# Recognition of DnaC by a helical minibinder

The surface covered by this binder centres on a helix of the target, DNA replication protein DnaC from Actinomycetes. Small hydrophobic side chains lie among charged ones along the helix, and the site extends over the following loop, a neighbouring helical patch and the C-terminal tail. The binder has 63 residues arranged in three helices. All structures and binding outcomes described here are computed predictions, and none has been measured.

Target sequence: MAISAAEVDDRSERRRTRRINDAHFPRLKRLADFKVEQVPGLQPAQLATLAKGGYLAAGEPVVLLGDSGTGKSHLLIGLGLAACEQGRRVRYVTTAQLVNELVEAADERVLSRVVGRYGRLDLLLLDEVGYVKIDPRGAELLFQVITEREERASIGLATNLPFSEWGSVFTDARLVAAIVDRVTFNAHIIETGSQSYRLGSKTKPQPT

Starting binder sequence: REYLDTFREMSERNLRRGSKNRLEMLDAFYQIFKDLMEREGKYTPEEIERLYEAYEDFRRRMQ

Co-folded model of the target and the binder:
Amino acid sequence: MAISAAEVDDRSERRRTRRINDAHFPRLKRLADFKVEQVPGLQPAQLATLAKGGYLAAGEPVVLLGDSGTGKSHLLIGLGLAACEQGRRVRYVTTAQLVNELVEAADERVLSRVVGRYGRLDLLLLDEVGYVKIDPRGAELLFQVITEREERASIGLATNLPFSEWGSVFTDARLVAAIVDRVTFNAHIIETGSQSYRLGSKTKPQPT
Amino acid sequence: REYLDTFREMSERNLRRGSKNRLEMLDAFYQIFKDLMEREGKYTPEEIERLYEAYEDFRRRMQ
Repeated sequence: MAISAAEVDDRSERRRTRRINDAHFPRLKRLADFKVEQVPGLQPAQLATLAKGGYLAAGEPVVLLGDSGTGKSHLLIGLGLAACEQGRRVRYVTTAQLVNELVEAADERVLSRVVGRYGRLDLLLLDEVGYVKIDPRGAELLFQVITEREERASIGLATNLPFSEWGSVFTDARLVAAIVDRVTFNAHIIETGSQSYRLGSKTKPQPT
Repeated sequence: REYLDTFREMSERNLRRGSKNRLEMLDAFYQIFKDLMEREGKYTPEEIERLYEAYEDFRRRMQ
């Protein structure tokens, strides 16, 4: 007997509900409620395209740069919800929470299992990059998760720091550069404020 | 010296892979390594200038 349209709808709804629950969003914020006109670096068509999830199939990162209160968490959560509604495996976590989880996993000798779980996600949403300093051990563990996912699975991250300032948060130069390399490769970079956070926009770096 | 070599390796990989963000990545790499070299305080102005020269070379090749 073929599956009815009503039964297909039920299975899809159960999967969407499971994905949303597993993502552990701090609150539910939908893209439909986001005021895209308040983000000069984001066109409505661009947001609509991201919401369709093509970036997920390509494993492309999404990076949200801007000051606090400019809608980064709303955008991050909204994209996550849209991905969940498409049946994608999503996890939302702040940077501090992820580092703490990884440190505990390393101490309990289950690091490989935790890194693997994060590696199987279709989308990892990493919020609040730059809010707290990350010591070298935490940065190494975070890098393992990022490397596990490289080019295969998307990361969405939100930060209030230009990439040039990430050295102040990650205290190992090679590690911070490697992290920036991974999260910016073919990334969709969105500035949520009126102030440019990208290097090389209007002002070229100058020698000293 | 090690920072300059690392910068070149990352920038060459960036150029070869053809990232759509390659100029933004290059600018970020340069600023990260420049800030770190200046913070450590053990690099001569000539060494910092060599980093800038490498950056300018890659920037031209990526445009």

In the starting model, the binder's second helix lays Met25, Phe29, Ile32, Phe33 and Leu36 along the target between Ala173 and Phe185. Its first helix brings Arg13 and Arg17 to acidic target residues, and the connecting loop forms hydrogen bonds with the target backbone around Asn186. The third helix meets the target's tail. Each trial applies substitutions to the best design so far, called the current lead, and is judged against it.

## 1. Ser19Leu

Ser19, in the binder's connecting loop, rests against target Phe185 and forms a hydrogen bond with the backbone of Asn186. With leucine in its place, computed binding goes down, and the starting design remains the current lead.

The model cannot place the leucine reliably, so its contacts are unknown. Loss of the hydrogen bond is one possible cost, but the loop may simply have little room for a large, branched side chain.

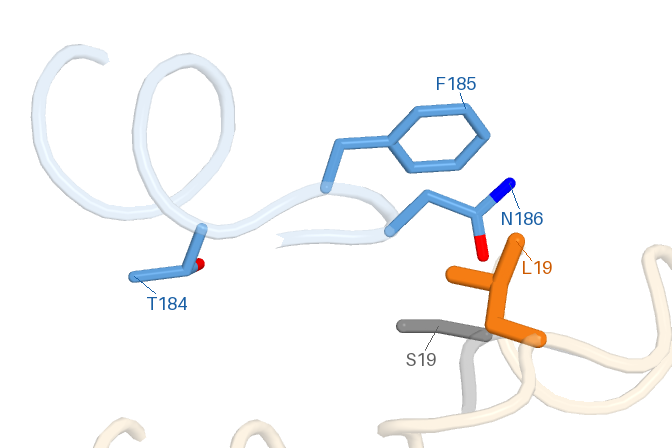
Ser19Leu near target Thr184, Phe185 and Asn186, with the old side chain in gray, the new one in orange and target residues in blue. Dashes in these pictures mark polar contacts in a single prediction; the text follows the consensus of the predictions, so the two can differ.

## 2. Leu36Gln

Leu36 lies toward the far end of the binder's second helix, touching target Ala173. When it becomes glutamine, computed binding goes up sharply, and this variant becomes the current lead.

Gln36 still touches Ala173, but other binder contacts shift. Ala28 takes over from Ile32 at target Phe163, Ile32 reaches Ala173, Tyr3 moves from Ala173 to Arg174, and Met10 leaves Asp181. A polar amide may suit this edge of the site and let the helices settle differently, although the local contact alone does not explain so large a gain.

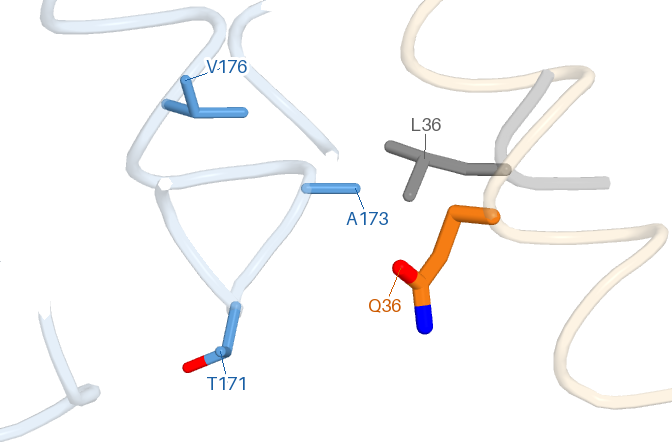
Leu36Gln beside target Thr171, Ala173 and Val176.

## 3. Glu49Arg

This substitution reverses a charge on the binder's third helix, where Glu49 has no persistent contact with the target. Computed binding stays about the same, and the current lead keeps its glutamate.

Arginine finds no lasting partner either, and a contact between binder Thr6 and target Arg174 disappears without evident cost. Position 49 is probably too peripheral for its charge to matter.

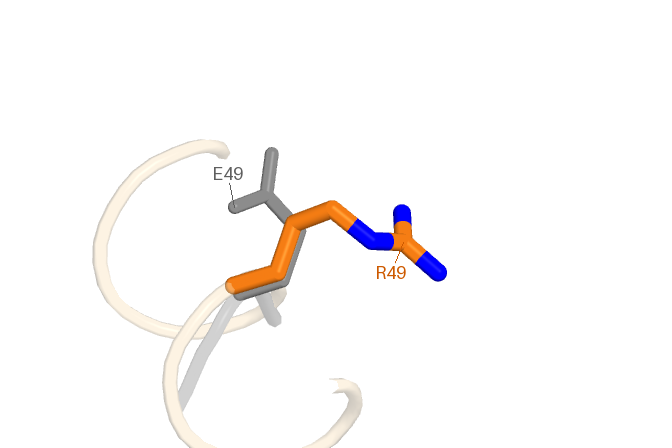
Glu49Arg, with no target residue near enough to be drawn.

## 4. Met25Ile

Met25, on the binder's second helix, spans target Asp181, Thr184 and Phe185. The isoleucine variant is less likely to bind, by the model, and is set aside.

Ile25 retains only Thr184. New contacts from binder Met10 to target Ala178 and from binder Asp27 to target Leu199 do not compensate. The likely issue is shape: methionine is long and flexible, whereas isoleucine branches near the backbone and has less reach.

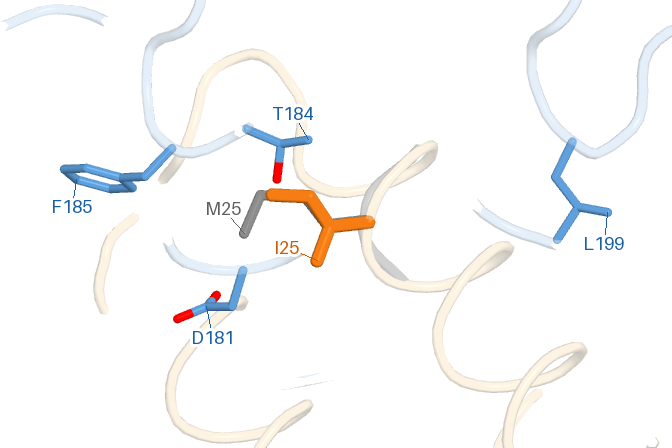
Met25Ile with target Asp181, Thr184, Phe185 and Leu199.

## 5. Glu2Lys

Near the binder's N-terminus, Glu2 forms a salt bridge with target Arg174. Replacing it with lysine leaves computed binding essentially unchanged, so the current lead stands.

Lys2 only grazes Arg174. That a like charge can replace the ion pair suggests the pair contributes little overall, as is common where water competes for exposed charges.

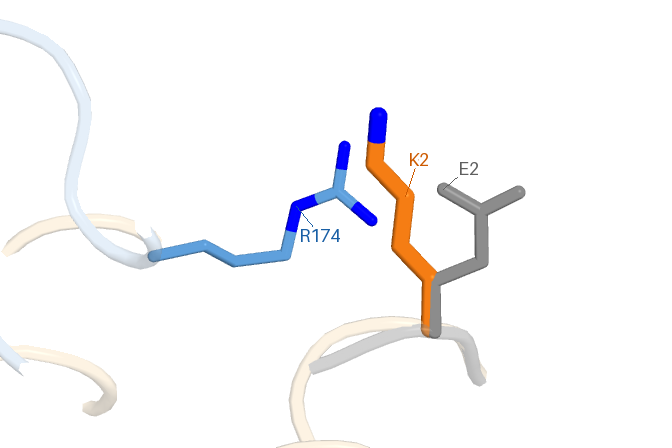
Glu2Lys next to target Arg174.

## 6. Glu2Ser

The same binder glutamate, still paired with target Arg174, now becomes serine. Computed binding goes up, and Glu2Ser joins Leu36Gln in the current lead.

Ser2 makes scant contact with Arg174, but the backbone of binder Arg1 gains a hydrogen bond to that residue, while binder Thr6 loses contact with it. Since lysine also removes the negative charge and brings no gain, the benefit may come from serine's small size, which could let the backbone approach.

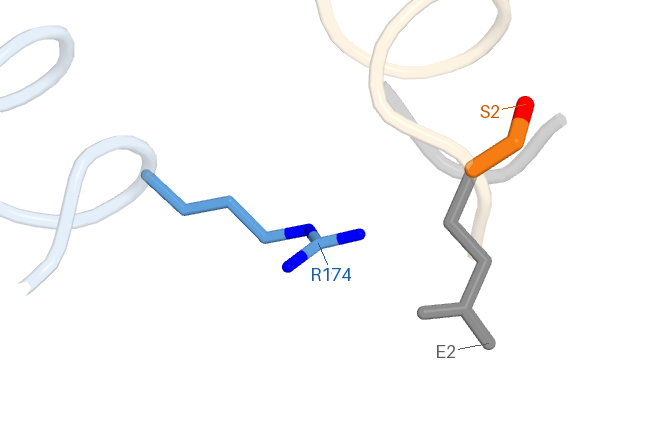
Glu2Ser next to target Arg174.

## 7. Asn21Tyr

From the binder's connecting loop, Asn21 forms hydrogen bonds with the backbone of target Thr184 and Ala187. Tyrosine here makes the design less likely to bind, by the model, and asparagine is retained.

Tyr21 lies against target Ile189 and Leu199, without the hydrogen bonds. Some contacts appear elsewhere, but binder Ser19 and Met25 lose their packing against target Phe185, as does Lys20 against Asn186. The compact amide probably positions the whole loop in a way the ring cannot.

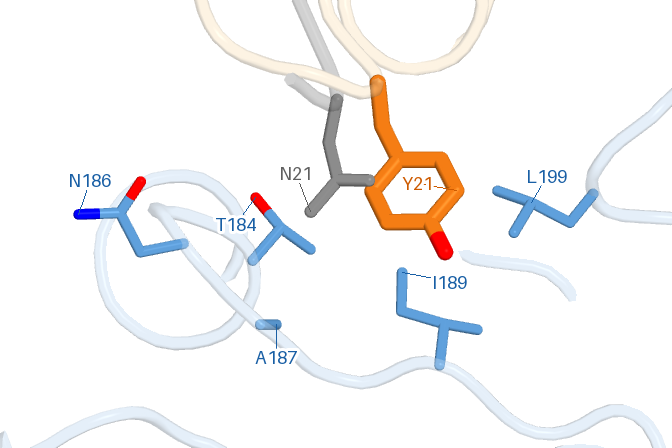
Asn21Tyr among target Thr184, Asn186, Ala187, Ile189 and Leu199.

## 8. Tyr55Ala

Tyr55 on the binder's third helix sits against Pro205 in the target's tail. Trimming it to alanine has little effect on computed binding, and the substitution is not carried forward.

Ala55 has no stable partner, and binder Tyr30, Tyr52 and Glu56 lose contact with target Pro205, Pro207 and Lys204, respectively. Tolerance of these losses suggests that the tail supplies little of the predicted affinity.

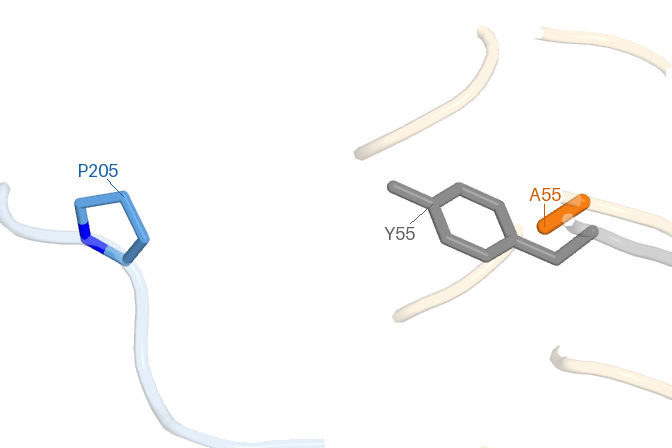
Tyr55Ala beside target Pro205.

## 9. Met25Ile/Glu49Arg

Two earlier substitutions are combined. In the current lead, Met25 contacts target Asp181, Thr184 and Phe185, while Glu49 just brushes Pro207. Computed binding goes down, and neither is kept.

Ile25 again holds only Thr184, and Arg49 has no regular partner. Added contacts from binder Met10 to target Ala178 and from Arg17 to Asp181 do not rescue the design. Given the single substitutions, the change at position 25 is the probable cause.

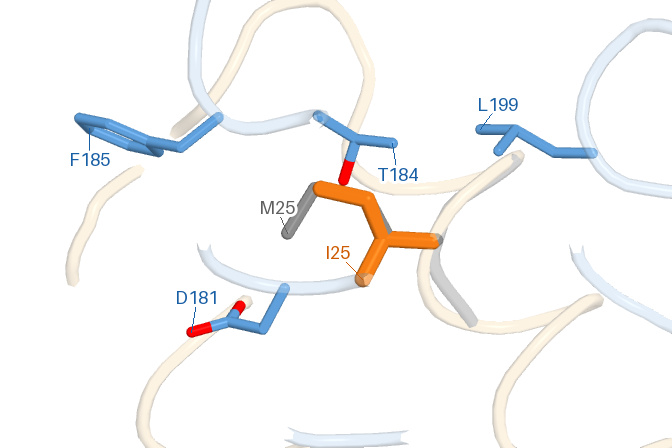
Met25Ile, from the paired substitution, with target Asp181, Thr184, Phe185 and Leu199.

## 10. Arg59Thr

Arg59, late in the binder's third helix, makes only glancing contact with target Ser201. The threonine variant is about as likely to bind, by the model, and the current lead is unchanged.

Thr59 makes no sustained contact with the target. As at positions 49 and 55, the third helix seems to contribute little to recognition.

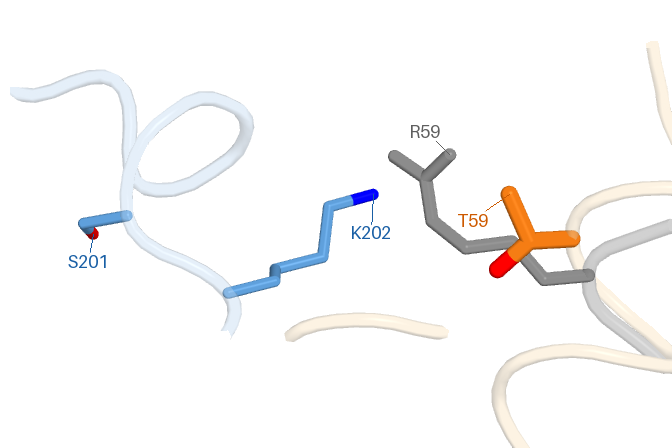
Arg59Thr near target Ser201 and Lys202.

## 11. Tyr3Gln/Met10Trp

Both substitutions fall in the binder's first helix, where Tyr3 leans on target Arg174 and Met10 on Ala177. Together they send computed binding down, and both are dropped.

Gln3 hardly reaches Ala173 and Arg174, while Trp10 spreads across Ala177, Ala178 and Asp181. Despite several gains elsewhere, binder Met25 loses target Phe185. The bulky indole may disturb nearby packing, or the missing tyrosine ring may matter; this trial cannot separate the two.

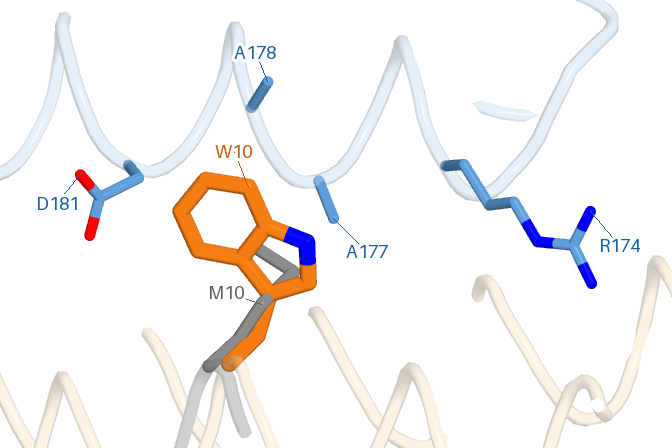
Met10Trp with target Arg174, Ala177, Ala178 and Asp181.

## 12. Ser2Gln/Lys20Gln

Binder Ser2 lightly touches target Arg174, and Lys20 in the connecting loop lies against target Asn186. With glutamine at both positions, the design is less likely to bind, by the model, so the current lead stays.

Gln20 forms a hydrogen bond with the backbone of target Ala187 in place of the Asn186 packing, and binder Arg17 gains a salt bridge to Asp181. Gln2 remains marginal, but the backbone bond from binder Arg1 to Arg174 is lost. This fits a preference for a small residue at position 2, though either substitution could be responsible.

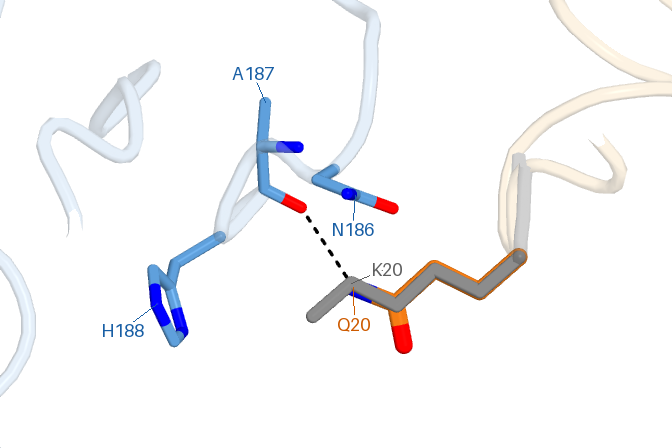
Lys20Gln beside target Asn186, Ala187 and His188.

## 13. Ala28Met

Ala28 points from the binder's second helix toward target Phe163. On substitution with methionine, computed binding goes down steeply, and alanine is kept.

Met28 touches Val180 and Thr184 as well as Phe163, while binder Ile32 loses target Ala173. The longer side chain probably acts as a wedge where the two proteins need to lie close, so touching more residues brings no advantage.

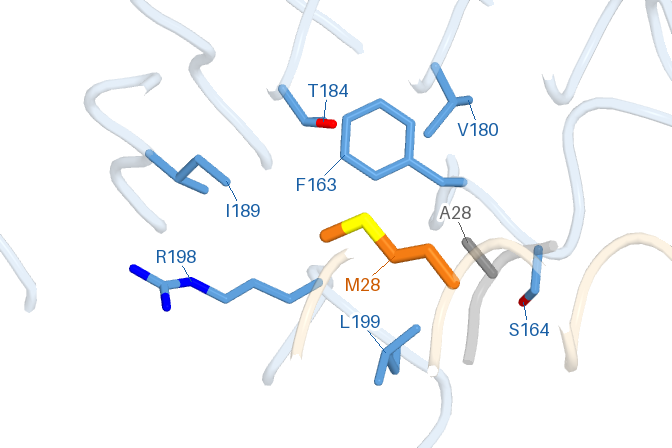
Ala28Met among target residues including Phe163, Ser164, Val180 and Thr184.

## 14. Ser19Gly/Glu24Ile

Binder Ser19 contacts target Phe185 and bonds to the Asn186 backbone, while Glu24, early in the second helix, rests on target Arg198. Computed binding goes up with this pair, and both substitutions enter the current lead.

Gly19 only skims Phe185 and Asn186, and Ile24 meets target Phe163. Binder Arg17 gains a salt bridge to Asp181, also seen in several poorer variants, and Glu56 leaves target Lys204. Isoleucine plausibly offers the aromatic ring a hydrophobic partner, and glycine may ease the loop's turn, but neither is tested alone. The serine hydrogen bond appears dispensable in this setting.

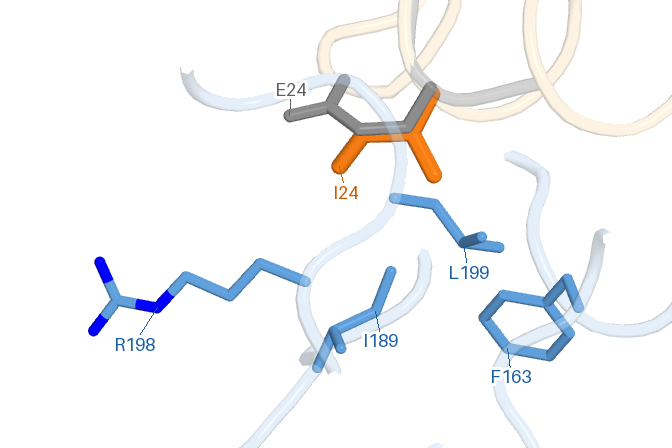
Glu24Ile with target Phe163, Ile189, Arg198 and Leu199.

## 15. Arg1Tyr

The binder's first residue forms a hydrogen bond to target Arg174 through its backbone. Exchanging arginine for tyrosine leaves computed binding about level, and Arg1 stays.

Tyr1 makes the same bond. Because the contact uses the main chain, the identity of the side chain probably matters little.

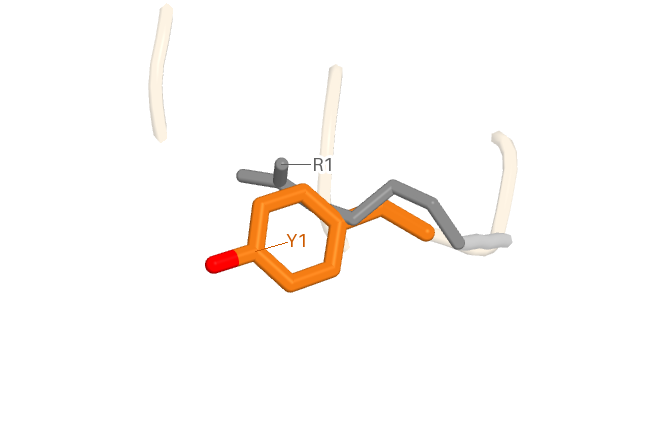
Arg1Tyr, with no target residue close enough to be drawn.

## The final design and what DnaC favors

The best design in the series comes from trial 14 and carries Glu2Ser/Ser19Gly/Glu24Ile/Leu36Gln. It is far more likely to bind than the starting design, by the model, and its interface is predicted with confidence.

Final binder sequence: RSYLDTFREMSERNLRRGGKNRLIMLDAFYQIFKDQMEREGKYTPEEIERLYEAYEDFRRRMQ

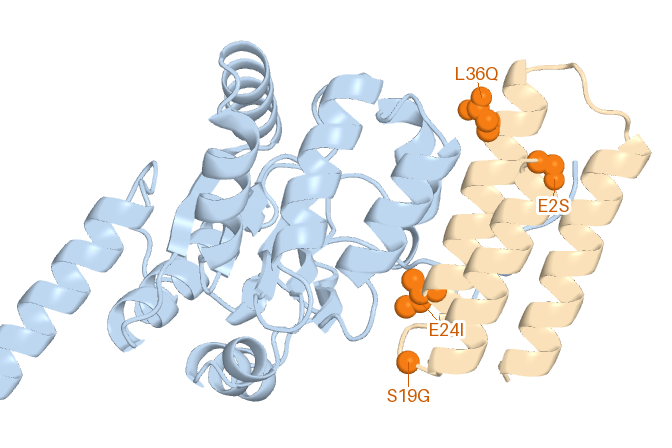
The whole final complex, with the target in pale blue, the binder in pale orange and the side chains that differ from the start as orange spheres.

The predictions favor a closely fitted, largely hydrophobic face on the binder's second helix. Position 25 is best served by a long, flexible side chain reaching target Asp181, Thr184 and Phe185, and position 28 by a small one against Phe163. Binder Phe29, Ile32 and Phe33 complete this face, though they are not varied here. At its end, polar glutamine at position 36 is strongly preferred to leucine.

Around this core, the model favors asparagine at binder position 21 for bonding to the target backbone, a small serine at position 2 near target Arg174, and glycine at 19 together with hydrophobic isoleucine at 24. Binder Arg13 and Arg17 supply the modelled charge partners for target Asp181.

The predictions disfavor added bulk at binder positions 19, 21 and especially 28, isoleucine at 25, and the pairs Tyr3Gln/Met10Trp and Ser2Gln/Lys20Gln. The single substitutions at position 1 and along the third helix make little difference to computed binding.